Nanobody design against a tRNA methyltransferase

The target is tRNA (guanine(46)-N(7))-methyltransferase from Verrucomicrobiota, possibly a single domain of it: MRATASRPEFSGRIEASYLLEYLLPRESLRALHVYFPDPWPKRKHRKNRLVNARFTELARRVLTPGGVVYLRTDDEDYFAQMTAAFAANTDFCLAEMPAELSRIMTDFEKDFLAKGVNTRRAAYQRR

The starting binder is a nanobody of 116 residues: QVQLVESGGGLVQPRGSLRLSCAASGFTDGIQAVSWYRQAPGKEREMVSTIAVKGGNKNYSDSVKGRFTISRDNAKNTVYLHMNSLKPEDTAVYYCNAYDDDTFPWGQGTQVTVSS

Structure prediction before any mutation:
């Protein structure tokens, strides 16, 4: 997970929920990038997924009004969960992905594309 | 456990209208959102519309915005997709999906065919 502060950018190796709840100030980020979080494909492990209803509340807390969460995953089921979790949070609305951001590929995406695996992308804007 | 059953699919002419239903049964009290997805032959499943249970917030993909309307009835066990101004590109199997904390059930789907 990567976070973009209003100024400056912030990155770390802290458990993401702990960072969002305890370490980042309210309304300190204009963008939050969540790329390829662990999908925990087995049903009994899905509670370990980062992006859920609680995550959308934490994202709401740390984003400025108009701030955006950007999501990328290759797991279809997890993508359906991500979109449903943000839809259930009335403080977010579906947003368009900026063209310049859509052109940026991570090393994971380059590898997936070479294997014929498409990635799923979405953006949600805090009201 | 929540179970979802779609209905209302069929063959319809271009510019026609159709109403899909997604009936939920079982432990429905925990459902936070209900979504419609669709999958055309040879294509990936894509989100069509979502309705939040709390507050009733609605989202639509750009491809259906202005033509489709999602709604939930007062009984709170059925979600509808009202499809207007249908196009051949809307031909797909339509699936409903519910978000319920630890579960994420899908229906079996209902076929919508828009003749060209």
């Amino acid at each position: 997970m990567r976070a973009t502060a209003s100024r400056p950018e912030f990155s770390g190796r802290i458990e993401a929920s702990y960072l969002l709840e305890y370490l980042l100030p309210r309304e300190s980020l204009r963008a939050l990038h969540v790329y390829f979080p662990d999908p925990w494909p087995k049903r009994k492990h899905r509670k370990n997924r980062l992006v859920n209803a609680r995550f959308t509340e934490l994202a709401r807390r740390v984003l400025t009004p108009g701030g955006v969460v950007y999501l990328r995953t290759d797991d279809e089921d997890y993508f359906a969960q991500m979109t449903a979790a943000f839809a259930a949070n009335t403080d977010f609305c579906l947003a368009e992905m900026p063209a310049e951001l859509s052109r940026i590929m991570t090393d994971f995406e380059k590898d997936f594309l070479a294997k014929g695996v498409n990635t799923r992308r979405a953006a949600y804007q805090r009201r | 456990q929540v179970q979802l059953v779609e209905s209302g699919g069929g063959l319809v002419q271009p510019r026609g209208s159709l109403r899909l239903s997604c009936a939920a049964s079982g432990f429905t009290d925990g459902i936070q959102a209900v979504s419609w997805y669709r999958q055309a032959p040879g294509k990936e499943r894509e989100m069509v519309s979502t309705i939040a249970v709390k507050g009733g917030n609605k989202n639509y993909s750009d491809s259906v915005k202005g033509r489709f309307t999602i709604s939930r009835d007062n009984a709170k066990n059925t979600v509808y997709l009202h499809m207007n101004s249908l196009k051949p590109e809307d031909t797909a199997v339509y699936y409903c999906n519910a978000y319920d904390d630890d579960t994420f059930p899908w229906g079996q789907g209902t076929q919508v065919t828009v003749s060209s």

The site centres on a helical, alanine-rich stretch of the target from Glu76 to Ala88. Around it lie helical Arg43 and Ala53, loop residues Thr90 and Asn118, and Leu94 on a strand. Numbering is sequential along each chain, without an antibody scheme.

All structures here are computed, so every effect on binding is a prediction, not a measurement. Each step makes replacements in the baseline, the best design so far. The first baseline is the starting binder, which has no reliably modelled position on the target.

Step 1. Q: Is the binder predicted to bind better or worse after p.Gly55Leu in CDR2 and p.Phe104His in CDR3? A: Worse, by prediction. One loop gains a greasy side chain and the other a more polar ring, but neither design docks convincingly, so contacts cannot explain the loss.

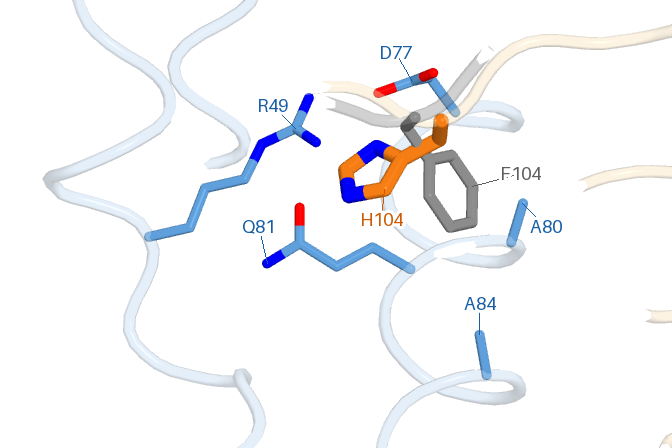
The p.Phe104His replacement with target Asp77, Ala80, Gln81 and Ala84; in close-ups the old side chain is gray, the new one orange and target residues blue. Throughout, dashed lines are the polar contacts of just the one model drawn; the text goes by what most predictions agree on, which may be fewer bonds.

Step 2. Q: Would p.Gln32Lys in CDR1 with p.Asn57Tyr in CDR2 compromise the binder's hold? A: Yes, the hold is predicted to weaken. Two neutral amides give way to a positive charge and an aromatic ring. The placement stays uncertain, and neither change can be singled out.

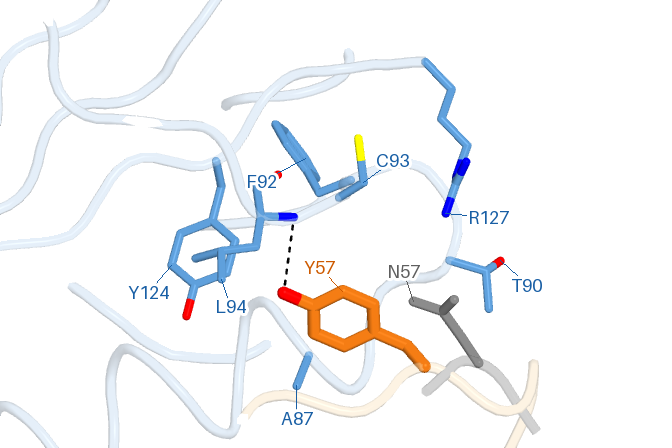
The p.Asn57Tyr replacement with target Ala87, Thr90, Phe92 and Arg127.

Step 3. Q: What is the verdict on p.Thr50Gly with p.Ala52Arg, both in CDR2: tighter, looser or the same? A: Looser, in the model. One side chain disappears and another becomes long and charged, with no dependable interface to interpret before or after.

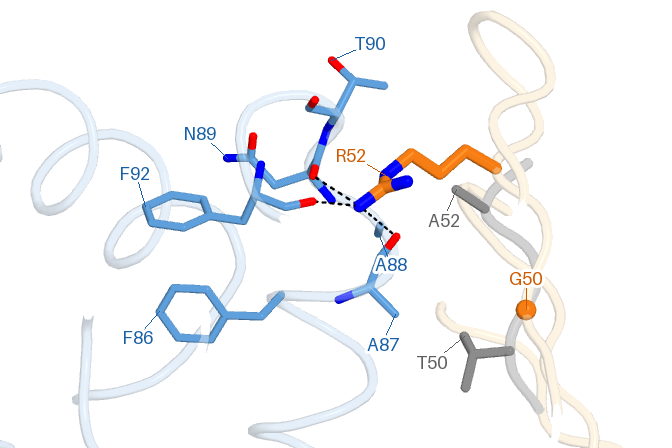
The p.Thr50Gly and p.Ala52Arg replacements with target Phe86, Ala87, Ala88 and Thr90.

Step 4. Q: Is the CDR3 variant p.Tyr99Asn predicted to bind less well than the baseline? A: Yes, weaker binding is predicted. A large ring becomes a small amide in a binder that still finds no settled position, leaving the cause unclear.

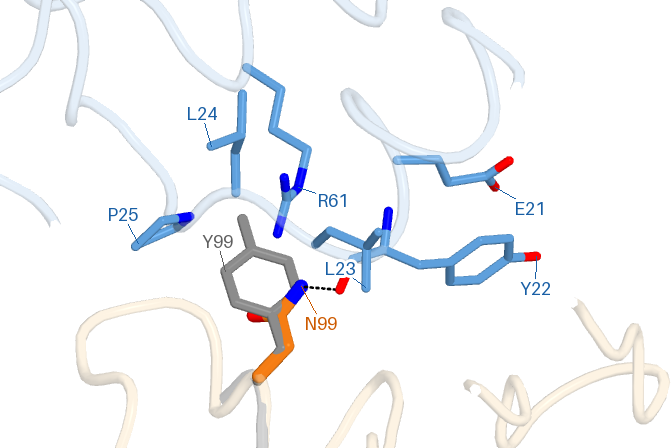
The p.Tyr99Asn replacement with target Glu21, Tyr22, Leu24 and Arg61, the old binder laid onto the new pose.

Step 5. Q: Does modelled binding get worse or better with p.Tyr99Trp and p.Phe104Tyr in CDR3? A: Worse is the prediction. Both positions stay aromatic and grow larger, yet no trustworthy contacts emerge. The starting binder remains the baseline.

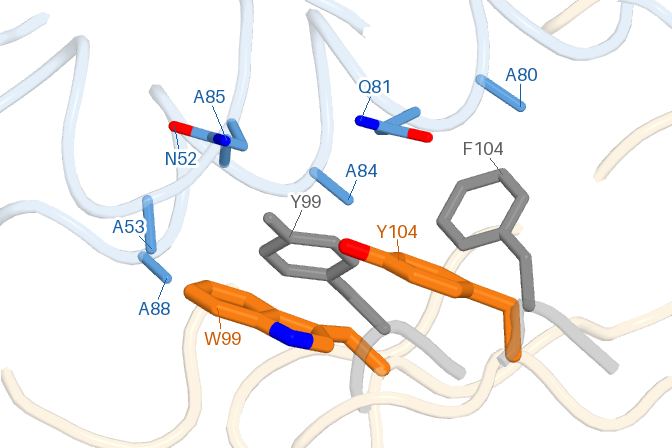
The p.Tyr99Trp and p.Phe104Tyr replacements with target Ala53, Ala80, Gln81 and Ala84.

Step 6. Q: After p.Gln32Leu in CDR1, does computed binding go down? A: No, predicted binding goes up. The binder now adopts a credible pose, with Leu32 brushing target Ala53 and Ala88. A nonpolar side chain plausibly suits these methyl groups better than an amide, although such light contact may not explain the whole gain. Leu32 joins the baseline.

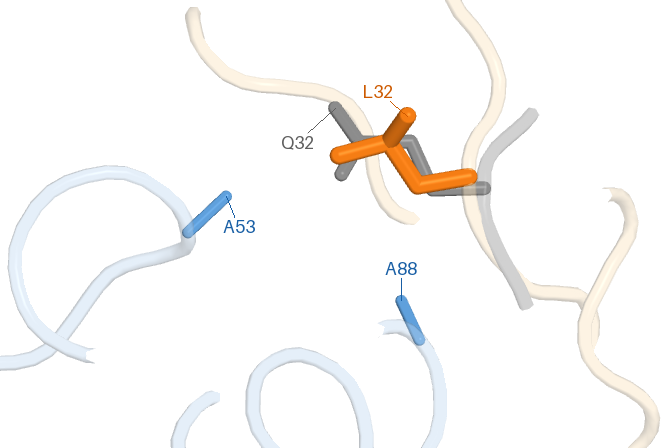
The p.Gln32Leu replacement with target Ala53 and Ala88.

Step 7. Q: Would modelled binding be better or worse after p.Lys54Tyr in CDR2 and p.Tyr99Gly in CDR3? A: Far worse, by prediction. Binder Lys54 only grazes target Thr90, whereas Tyr99 hydrogen-bonds to the target's Ala53 backbone and lies against Ala53, Gln81, Ala84 and Ala85. The variant loses its defined pose. Stripping that side chain is a plausible cause, but it is not isolated.

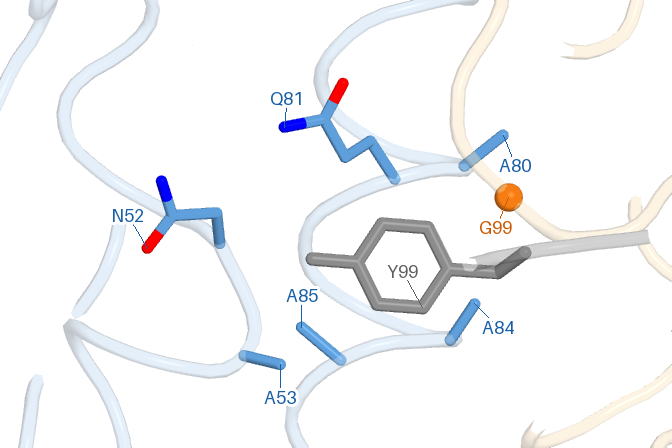
The p.Tyr99Gly replacement with target Ala53, Gln81, Ala84 and Ala85, the variant laid onto the earlier design's pose.

Step 8. Q: Would p.Lys54Leu in CDR2 with p.Asp101Trp in CDR3 compromise the hold? A: Yes, severely, in the model. The original residues just reach target Thr90 and Ala53, respectively, yet swapping these charges for hydrophobic groups leaves no reliable docking. Such faint contacts do little to explain so large a loss.

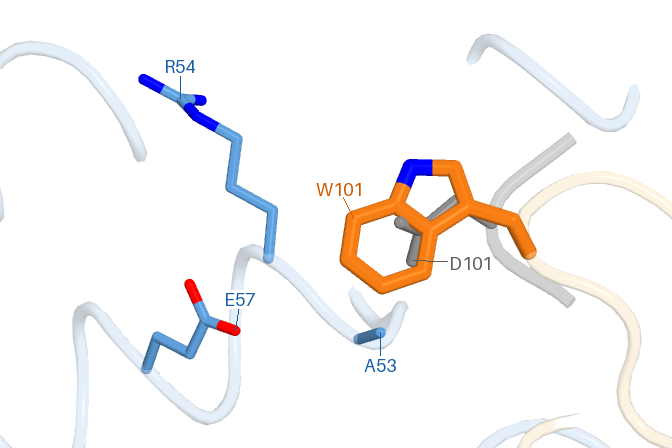
The p.Asp101Trp replacement with target Ala53, Arg54 and Glu57.

Step 9. Q: Tighter, looser or the same with p.Gly56Ser in CDR2 and p.Phe104Ser in CDR3? A: Much tighter, as modelled. Binder Phe104 rests on target Ala80, Gln81 and Ala84, while Ser104 makes no lasting contact, and neither does position 56 before or after. The gains come elsewhere: binder Tyr37 hydrogen-bonds to target Thr83, Asn57 bonds to the target's Ala87 backbone, and Asn59 meets target Leu94. Removing the ring may let the binder settle against the helix, though Ser56 could also contribute. Both serines are carried forward.

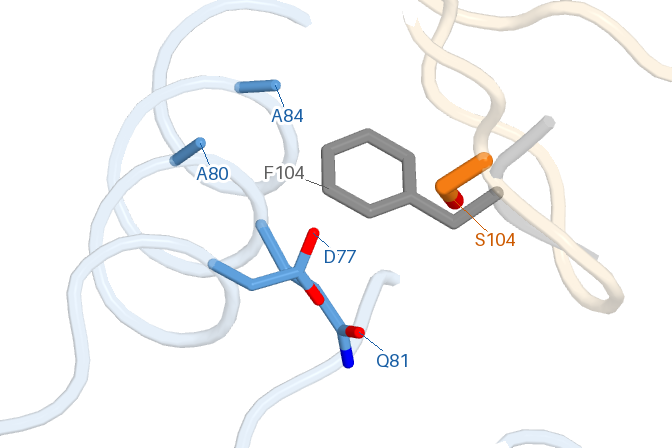
The p.Phe104Ser replacement with target Asp77, Ala80, Gln81 and Ala84.

Step 10. Q: Is weaker binding expected from p.Ser35Asn in CDR1 with p.Tyr99Phe in CDR3? A: Yes, much weaker binding is predicted. Binder Ser35 skims target Ala84, and Asn35 skims Ala80 too. Phe99 keeps the ring's packing but lacks the hydroxyl that bonds to the target's Ala53 backbone. Binder Asp101 takes over that bond, while Glu44 loses its hydrogen bond and packing with target Asn118. Either replacement could be responsible.

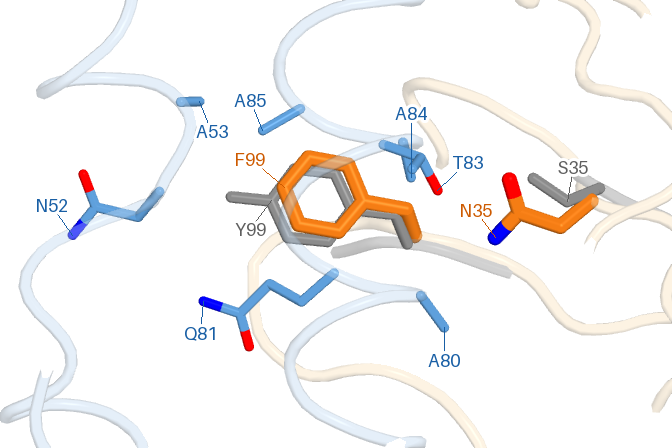
The p.Ser35Asn and p.Tyr99Phe replacements with target Ala53, Ala80, Gln81 and Ala84.

Step 11. Q: Does modelled binding get worse or better with p.Gly55Asn in CDR2? A: Much worse, according to the prediction. Where glycine has no stable contact, Asn55 hydrogen-bonds to the target's Ala88 backbone and leans on Thr90. Binder Arg45 also gains a salt bridge to target Glu76, and Ala52 meets target Ala88. However, binder Tyr37 loses its bond to target Thr83, and Asn59 leaves target Leu94. The new contacts apparently fail to repay the cost.

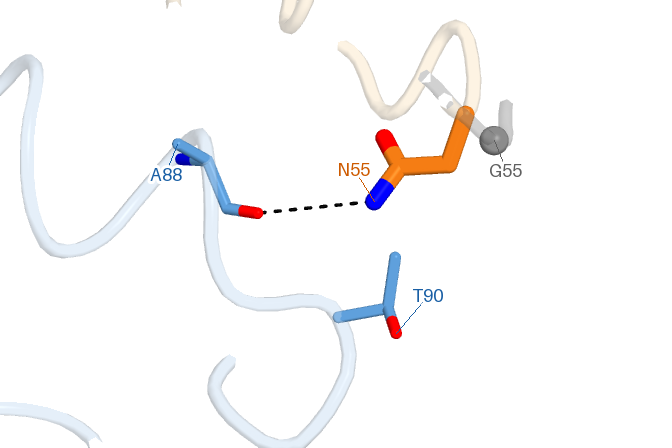
The p.Gly55Asn replacement with target Ala88 and Thr90.

Step 12. Q: After p.Asn57Trp in CDR2 and p.Tyr99Thr in CDR3, does computed binding go down? A: Yes, predicted binding falls steeply, and the pose becomes uncertain. Binder Asn57 and Tyr99 bond to the target backbone at Ala87 and Ala53, respectively. Disturbing both anchors at once may be more than this interface tolerates.

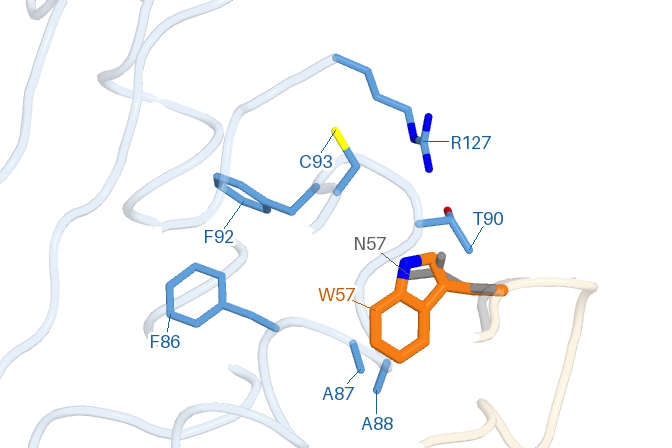
The p.Asn57Trp replacement with target Phe86, Ala87, Thr90 and Arg127, the variant laid onto the earlier design's pose.

Step 13. Q: Would the binder do better or worse with p.Asn59Thr in CDR2 and p.Tyr99Leu in CDR3? A: Far worse, by prediction, with no convincing placement. Binder Asn59 sits against target Leu94 in the baseline, and leucine cannot supply Tyr99's hydrogen bond to target Ala53. The effects of the two replacements cannot be separated.

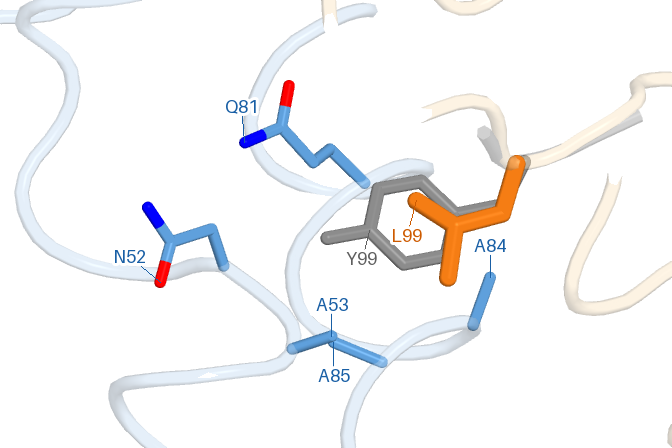
The p.Tyr99Leu replacement with target Ala53, Gln81, Ala84 and Ala85.

Step 14. Q: Would p.Ala52Trp with p.Asn59Tyr, both in CDR2, compromise the hold? A: Yes, a large loss is predicted. Binder Ala52 lightly touches target Ala87 and Ala88, and Asn59 meets target Leu94. With two big rings there, the binder no longer docks reliably, perhaps because this part of the helix leaves little room.

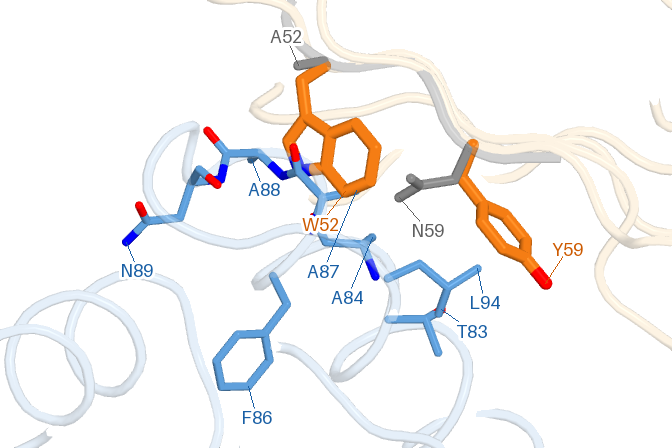
The p.Ala52Trp and p.Asn59Tyr replacements with target Ala87, Ala88 and Leu94, the variant laid onto the earlier design's pose.

Step 15. Q: What is the verdict on p.Asn59Trp in CDR2 with p.Thr103Gln in CDR3? A: Looser, in the model. Trp59 keeps target Leu94 and adds Phe79, but the binder shifts, and position 103 trades target Arg43 for Ala80. Binder Leu32, Tyr37 and Met47 find new packing, while Tyr37 loses target Ala80 and Thr83, and Glu44 loses its packing with target Asn118. The added hydrophobic contact seems not to compensate.

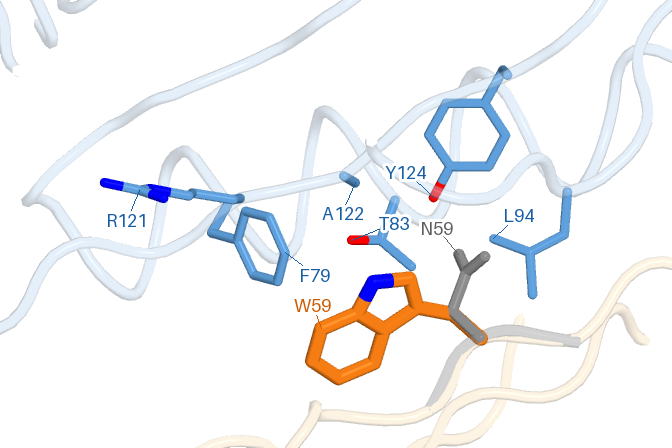
The p.Asn59Trp replacement with target Phe79, Thr83 and Leu94, the old binder laid onto the new pose.

Step 16. Q: Is weaker binding expected from p.Ser35Val in CDR1 with p.Asn57Arg in CDR2? A: No, comparable binding is predicted. Val35 presses more fully on target Ala84 than serine does. Arg57 moves the backbone hydrogen bond from target Ala87 to Thr90, but approaches the like-charged target Arg127. Binder Tyr37 switches its bond from target Thr83 to the Ala80 backbone, and Asn59 leaves target Leu94. Gains and losses may cancel, and the step 9 baseline stands.

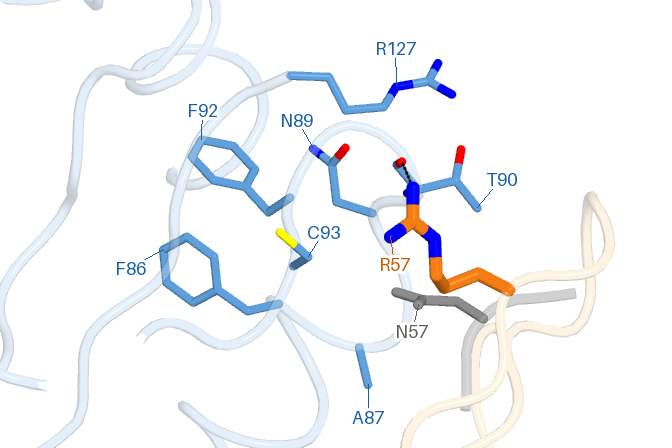
The p.Asn57Arg replacement with target Ala87, Thr90 and Arg127.

Step 17. Q: Does modelled binding get worse or better with p.Gly55Asn in CDR2 and p.Tyr99Asn in CDR3 together? A: Better is the prediction. Asn55 again engages the target's Ala88 backbone and Thr90. Asn99 keeps target Gln81 and Ala84 but gives up tyrosine's contacts with Ala53 and Ala85. Binder Leu32 now nestles against target Ala84 and Ala88, and Arg45 pairs with target Glu76, although Tyr37 and Trp106 leave target Ala80 and Arg45 loses a bond to target Arg120.

Only Asn99 separates this variant from step 11, so it helps when Asn55 is present, perhaps by making room for a closer fit. Its poor showing in the starting binder suggests that the benefit depends on context. Both asparagines enter the baseline.

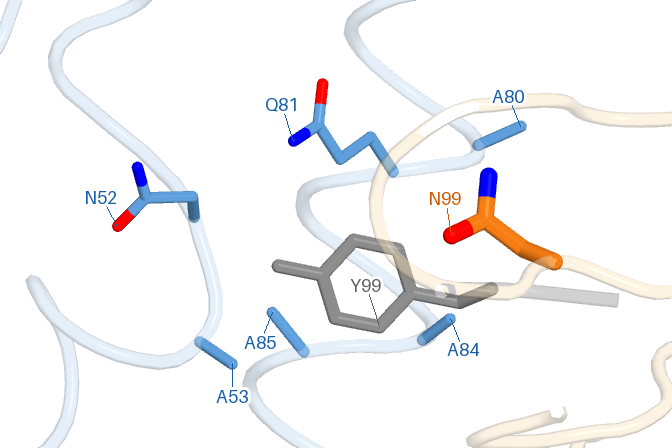
The p.Tyr99Asn replacement with target Ala53, Gln81, Ala84 and Ala85.

Step 18. Q: After p.Thr103Asp in CDR3, does computed binding go down? A: Yes, predicted binding drops sharply. Binder Thr103 rests against target Arg43, and although aspartate might seem a natural partner for arginine, it holds no steady contact. The pose shifts, Leu32 leaves target Ala88, and Asp101 loses target Asn52 and its bond to the Ala53 backbone. A third consecutive acid, after binder Asp101 and Asp102, may unsettle the loop.

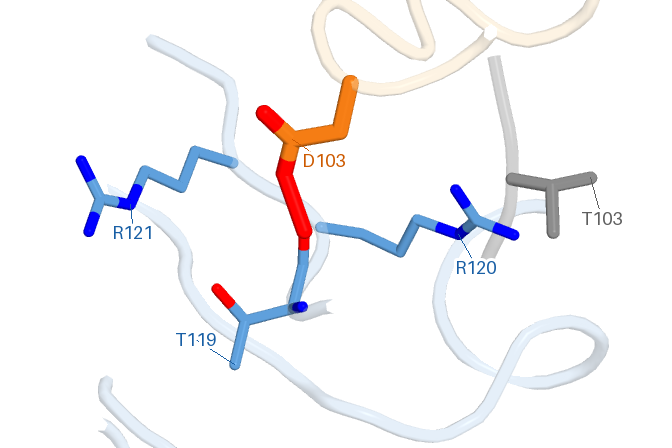
The p.Thr103Asp replacement with target Thr119, Arg120 and Arg121, the old binder laid onto the new pose.

The best design comes from step 17 and carries p.Gln32Leu, p.Gly55Asn, p.Gly56Ser, p.Tyr99Asn and p.Phe104Ser. It has a confidently modelled interface and is predicted to bind far better than the starting binder: QVQLVESGGGLVQPRGSLRLSCAASGFTDGILAVSWYRQAPGKEREMVSTIAVKNSNKNYSDSVKGRFTISRDNAKNTVYLHMNSLKPEDTAVYYCNANDDDTSPWGQGTQVTVSS

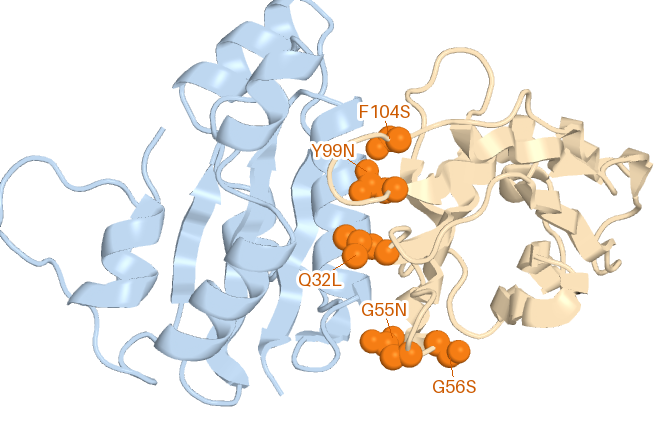
The final complex, with the target pale blue, the binder pale orange and side chains that differ from the start as orange spheres.

What does this target want? The predictions favor modest side chains against its helix: binder Leu32 on target Ala84, Ala85 and Ala88, with Ala33 and Thr50 alongside. They favor asparagines at binder positions 55, 57 and 59, which bond to the target backbone at Ala88, Ala87 and Leu94. Asn55 is favored in company with Asn99, which lies on target Gln81 and Ala84, and the serines at 56 and 104 are supported as a pair.

Around this core, binder Asp101 hydrogen-bonds to target Ala53 and Gln81, and neutral Thr103 rests on target Arg43. Salt bridges join binder Asp102 to target Arg43 and binder Arg45 to target Glu76. Binder Asp62 sits near the like-charged target Glu96, an untested possible weakness.

The predictions argue against aspartate at binder position 103 and against Asn55 while Tyr99 remains. New aromatic rings in CDR2 also fare poorly, though they appear only in paired replacements. Overall, the models favor a close fit with compact side chains over added bulk.